User: The target is a PDZ domain-containing protein from Telmatocola sphagniphila: MKPGKNFDKPDLYDLSGLYIRTNSGCVLAQAIDKDSVADKAGMKEGDILTRLDGQDIAKIELFDVRKRLCEDGTRVKLRVKQAEKELEFTLDLKSFETKK
The starting design is a 69-residue minibinder: SARRAFYRFLNLMDEVAYFYESPLEKIRLYMYYYRIEVAKVKKEPNPELRQKILNDMEKVLNDYMLEAQ

A model of the two together, with the target as the first chain:
């Protein structure tokens, strides 16, 4: 019984609550978990991610964007286009264990 | 869990879209992974969460299927 590497990391993804995908060359927030870090910051479904830590997301591979959003214990800055406005969000990516 | 299945589904859809060029092969793989991950989501006991994720997965599948055609 050997769980795959991905099974050991779902809790990290759950803590962020942000579900991204590509769409027509953009990276968008397909869904956001209620009461997650992303939800509490004010991110909305449909947000188009434009910058990651000050870098243009169009110049970053999606795999690397996904990996960055899973880095426990770090603080990530996202700039998004939300309803024709540009907003900036800071997400504290912390594991569940920080509350013990 | 249903959330893990949804996250995995999104990753798999993007991986197939990135690594495969044939429209027919992409469509077959999209349907293959969709069926697998939907079966996991259907086991979610919370009906509101279950239905929300199922709706999102169907919308995503349709988007990828249209782009592949």
């Amino acid at each position: 019984m050997k769980p795959g590497k991905n099974f050991d990391k779902p809790d990290l993804y759950d803590l962020s609550g942000l579900y991204i995908r590509t769409n027509s060359g953009c990276v968008l927030a397909q869904a956001i978990d209620k009461d997650s870090v992303a939800d509490k910051a004010g991110m909305k479904e449909g947000d188009i991610l434009t910058r990651l830590d000050g870098q243009d997301i169009a110049k970053i591979e999606l795999f690397d964007v996904r990996k960055r959003l899973c880095e426990d214990g770090t603080r990530v800055k996202l700039r998004v286009k939300q309803a024709e406005k540009e907003l900036e969000f800071t997400l504290d990516l912390k594991s569940f264990e920080t509350k013990k | 869990s249903a959330r893990r299945a949804f996250y995995r589904f999104l990753n798999l859809m993007d991986e197939v879209a990135y690594f495969y060029e044939s429209p027919l092969e992409k469509i077959r793989l999209y349907m293959y992974y969709y069926r697998i991950e939907v079966a996991k989501v259907k086991k979610e006991p919370n009906p509101e969460l279950r239905q929300k994720i199922l709706n999102d997965m169907e919308k995503v599948l349709n988007d990828y299927m249209l782009e592949a055609q």
Where do they meet?

Reply: Binder helices 1 and 3 lie against target strand residues Y19, R21, T22, Q30 and A31. The target adds L62 and R66 in helical positions, and D11, Y13, D33 and E45 in loops. All structures and outcomes here are computed predictions, plausible but untested by experiment.

User: What do R8->F and Y64->K do to the starting design?

Reply: The modelled interface improves greatly, making this candidate the running best. Binder Y64 rests against target R21, whereas K64 hydrogen-bonds to target T22, and binder V60 now meets R21. Position 8 has no steady target contact before or after. The new polar link may explain the gain, but neither mutation is tested alone.

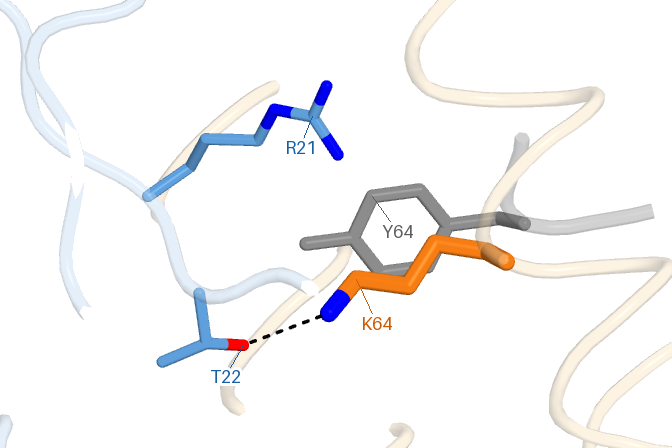
Y64->K beside target R21 and T22, with the old side chain gray, the new one orange and target residues blue. These views use one predicted model apiece and draw its polar contacts as dashes; the discussion ignores those that don't recur across predictions.

User: What about D14->E with V60->K?

Reply: The pair is predicted to be very damaging. Binder D14 hydrogen-bonds to target T22 and forms a salt bridge with R66, while binder V60 lies against target R21 and Q30. The candidate has no reliable placement. Glutamate may be too long for this spot, and lysine may repel R21.

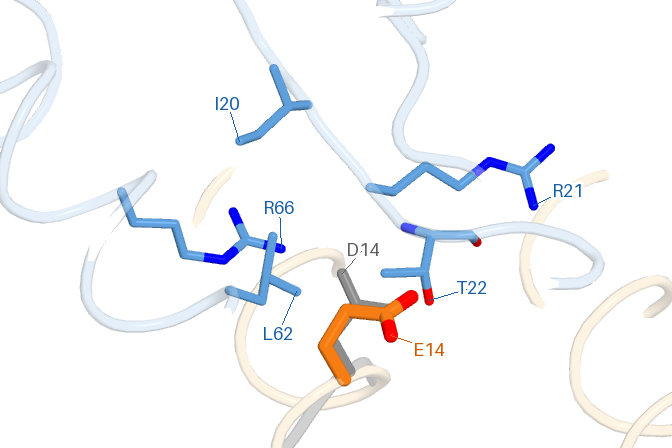
D14->E overlaid on the earlier pose, near target T22, L62 and R66.

User: And D63->N with E67->I?

Reply: The calculation strongly disfavors them. Binder D63 pairs with the charge of target R21, and binder E67 hydrogen-bonds to the target backbone at S24. The new contacts are uncertain, but asparagine lacks the charge and isoleucine's side chain cannot hydrogen-bond.

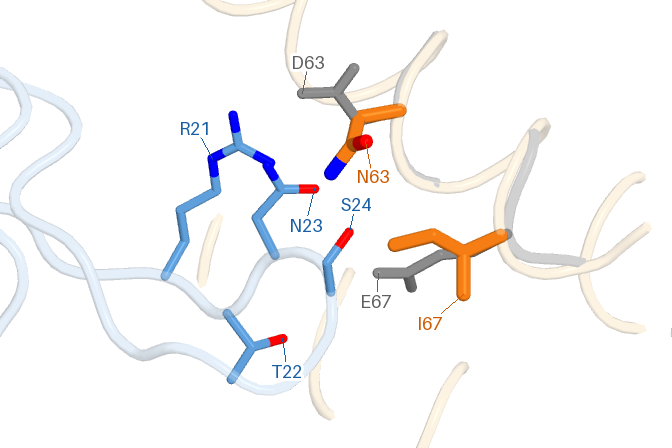
D63->N and E67->I on the earlier pose, near target R21 and S24.

User: How do R4->H and K64->Q fare?

Reply: The modelled interaction gets much weaker. Binder R4 forms a salt bridge with target D11 and contacts Y13, while binder K64 bonds to target T22. No dependable arrangement emerges, perhaps because the shorter, largely neutral replacements cannot maintain those links.

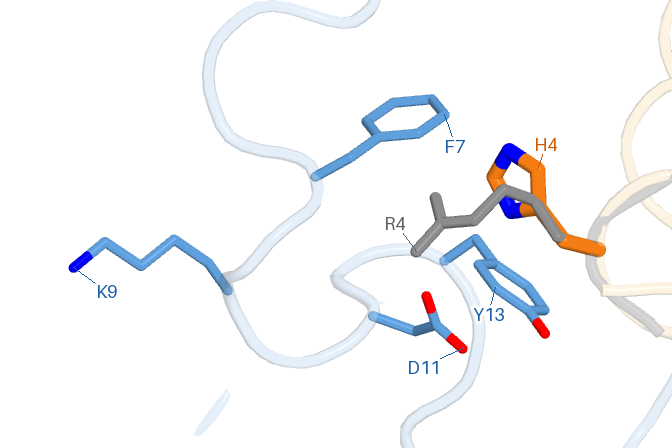
R4->H on the earlier pose, near target D11 and Y13.

User: What happens with R4->I and D56->T?

Reply: The modelled interface deteriorates sharply. Isoleucine cannot keep the salt bridge to target D11. Binder D56 sits near the like-charged target E45, so threonine might ease repulsion, but it also puts D56's hydrogen bond to target Q30 at risk. Where the new side chains settle is unclear.

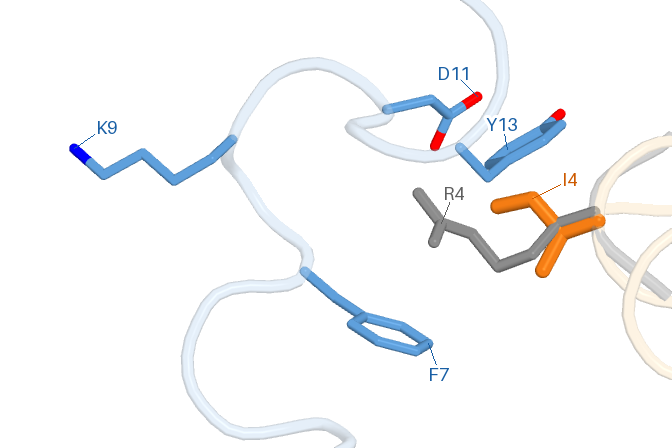
R4->I on the earlier pose, beside target D11 and Y13.

User: And R4->D with K52->S?

Reply: This is predicted to be very harmful. Binder R4 and K52 form salt bridges with target D11 and E45, respectively. The candidate cannot be placed reliably, plausibly because both positive charges are gone and aspartate would repel D11.

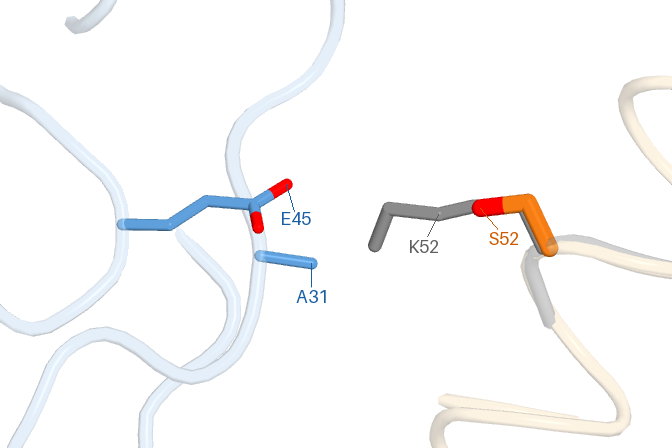
K52->S on the earlier pose, near target A31 and E45.

User: What comes of Y7->V and L10->E?

Reply: They are heavily disfavored by the calculation. Binder Y7 nestles against target Y13 and Y19, and binder L10 against target Y19 and Q30. The new geometry is unresolved, but valine probably covers less of the rings, and glutamate brings charge into a spot suited to nonpolar packing.

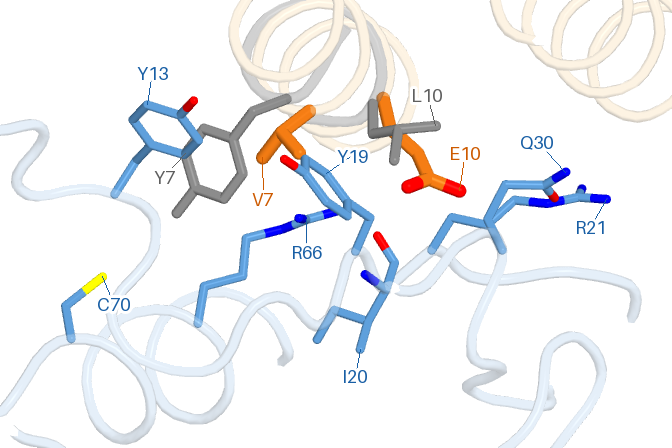
Y7->V and L10->E on the earlier pose, near target Y13, Y19 and Q30.

User: How about R4->L with F6->L?

Reply: The modelled interaction weakens greatly. Binder F6 lies on target Y19 and A31, where leucine may fit less well than a flat ring. Leucine at binder position 4 also cannot pair with target D11. Without a trustworthy placement, both explanations remain inferences.

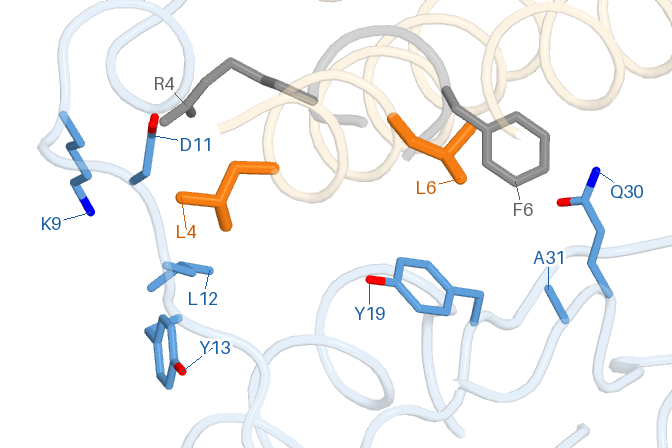
R4->L and F6->L with target D11, Y13, Y19 and A31.

User: What do R28->Y and K59->Q do?

Reply: They are predicted to be helpful, and both enter the running best. Binder K59 sits near the positive target R21, whereas neutral Q59 hydrogen-bonds to target Q30. Position 28, in binder helix 2, makes no lasting target contact either way. Trading repulsion for a hydrogen bond is a plausible cause, though it is not isolated.

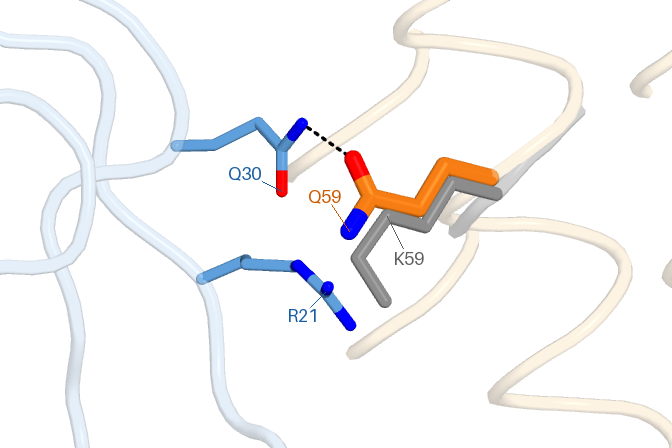
K59->Q with target R21 and Q30.

User: And D63->S with E67->A?

Reply: The modelled interface deteriorates severely. Serine cannot reproduce binder D63's salt bridge to target R21, nor alanine binder E67's bond to the target S24 backbone. Again, replacing both acids leaves the docking uncertain, without showing which matters more.

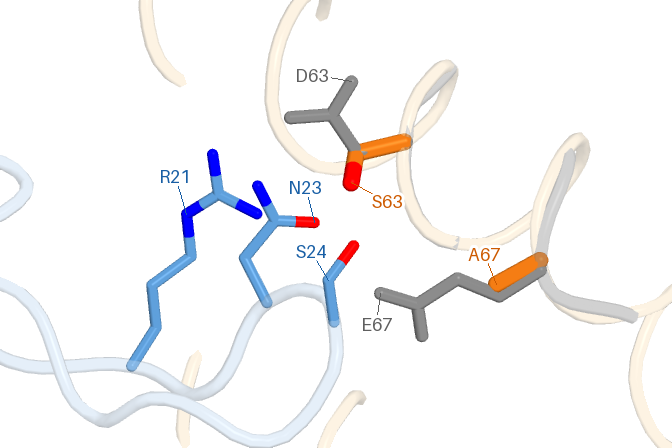
D63->S and E67->A on the earlier pose, beside target R21 and S24.

User: How do L10->I and E15->Q compare?

Reply: The modelled interaction gets weaker. Binder I10 still touches target Y19, but loses L10's contact with target Q30 and its backbone hydrogen bond to target R66. Binder E15 has no steady partner, and Q15 only grazes target P3 and G4. Isoleucine branches closer to the backbone, which may spoil the fit.

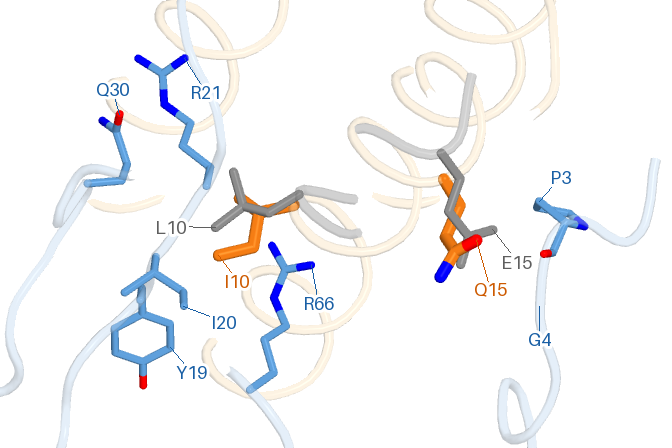
L10->I and E15->Q with target P3, G4, Y19, Q30 and R66.

User: What about R4->V and E67->L?

Reply: The combination is predicted to be highly damaging. In the current running best, binder R4 merely brushes target P10, so its contacts explain little. Losing binder E67's bond to the target S24 backbone may matter, but the candidate has no dependable placement to check.

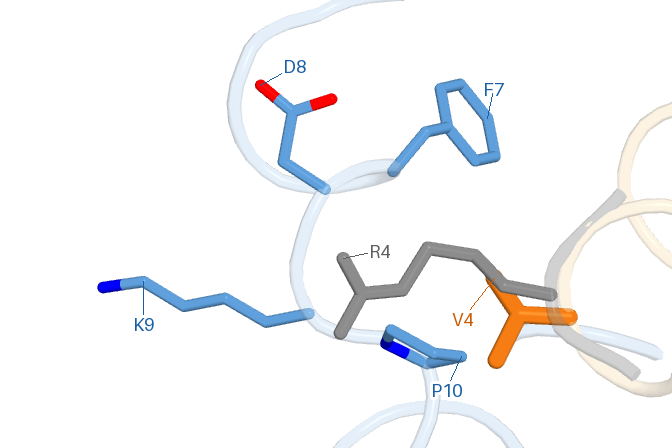
R4->V on the earlier pose, near target K9 and P10.

User: And R4->F with K64->L?

Reply: This candidate is strongly disfavored by the calculation. Binder K64 hydrogen-bonds to both the backbone and side chain of target T22, which leucine's side chain cannot do. Phenylalanine replaces an arginine that only skims target P10, and with the docking unresolved its role is unclear.

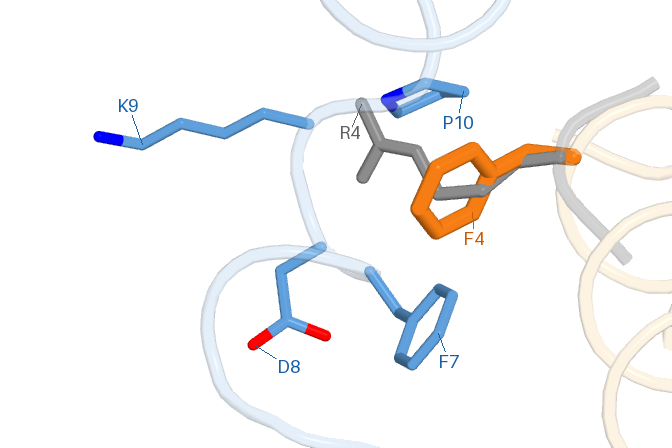
R4->F on the earlier pose, near target F7 and P10.

User: What happens with Y33->L and Q59->E?

Reply: The pair is predicted to be advantageous and joins the running best. Binder E59 keeps the hydrogen bond to target Q30, and binder L10 gains contact with target R21. In binder helix 2, L33 drops Y33's faint touch on target M1. A negative charge near R21 may help, although E59 shows no salt bridge and the mutations are not separated.

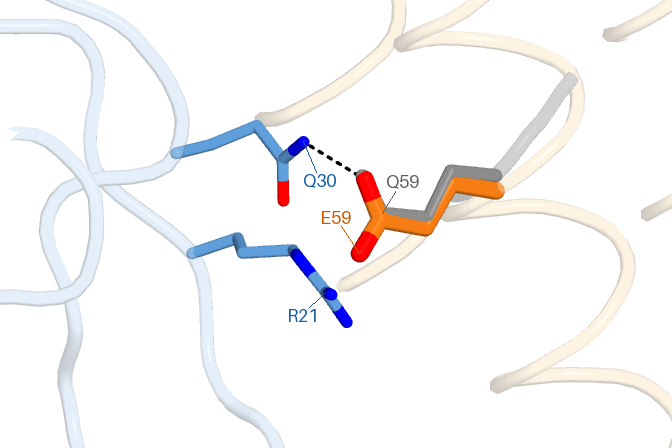
Q59->E with target R21 and Q30.

User: How do R3->I and F6->T fare?

Reply: The modelled interaction becomes far weaker. Binder R3 forms a salt bridge with target D33, and binder F6 covers target Y19 and A31. No convincing arrangement remains, probably reflecting the lost charge, the lost ring or both.

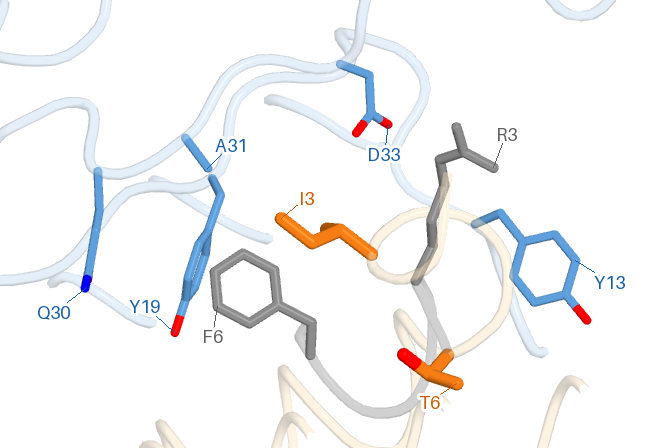
R3->I and F6->T with target Y19, A31 and D33.

User: What about Y18->N with K64->Q?

Reply: They are predicted to be harmful. Binder Y18's light contact with target E61 disappears, and binder Q64 only grazes target R21 and T22, without lysine's hydrogen bond. Binder E67 gains a hydrogen bond to target S24, apparently too little to compensate.

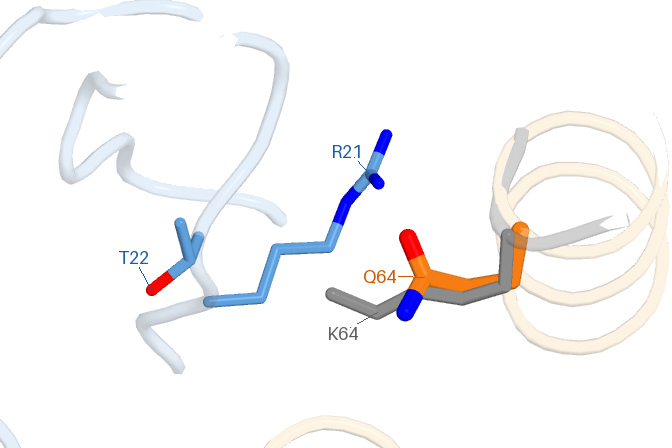
K64->Q with target R21 and T22.

User: And F8->R with E59->K?

Reply: The modelled interface deteriorates greatly. Both mutations restore starting residues, and the placement becomes unreliable. Lysine may forfeit binder E59's bond to target Q30 and revive repulsion with target R21. Binder F8 has no steady target partner, so contacts cannot explain any part it plays.

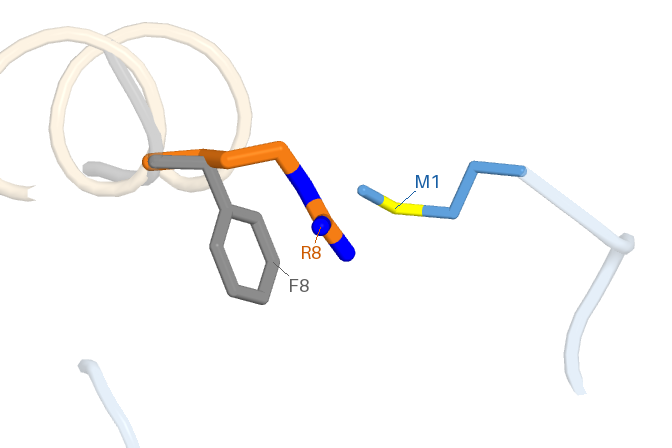
F8->R on the earlier pose, with target M1.

User: Which design comes out best overall?

Reply: The one carrying R8->F, R28->Y, Y33->L, K59->E and Y64->K, which the calculation favors greatly over the start: SARRAFYFFLNLMDEVAYFYESPLEKIYLYMYLYRIEVAKVKKEPNPELRQKILNDMEEVLNDKMLEAQ

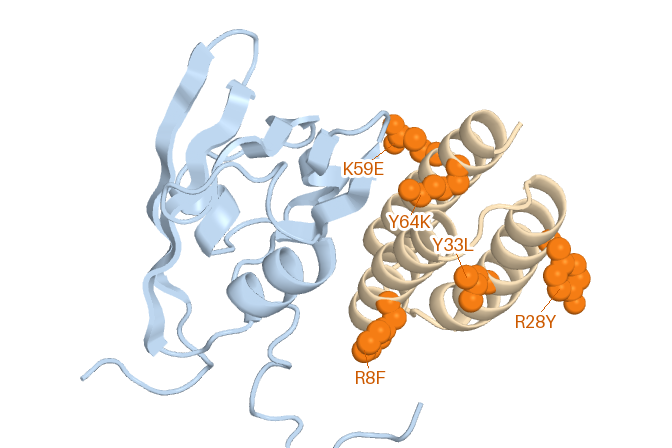
The final complex, with the target pale blue, the binder pale orange and side chains that differ from the start as orange spheres.

User: What does this target want from a binder?

Reply: On binder helix 1, the predictions favor aromatic F6 and Y7 and nonpolar L10 around target Y19. Charged residues flank this patch: binder R3 and R4 face target D33 and D11, and the short acid D14 engages target T22 and R66.

On binder helix 3, they favor nonpolar V60 against target R21 and Q30, acidic D63 opposite R21, and positive K52 opposite target E45. Hydrogen bonds run from binder D56 and E59 to target Q30, from binder K64 to target T22, and from binder E67 to the target S24 backbone.

They disfavor candidates that remove these charge pairs, shrink the aromatics, reshape binder L10, replace binder K64 with glutamine or leucine, or put lysine near target R21. Because the mutations all come in pairs, each position's preference remains an inference.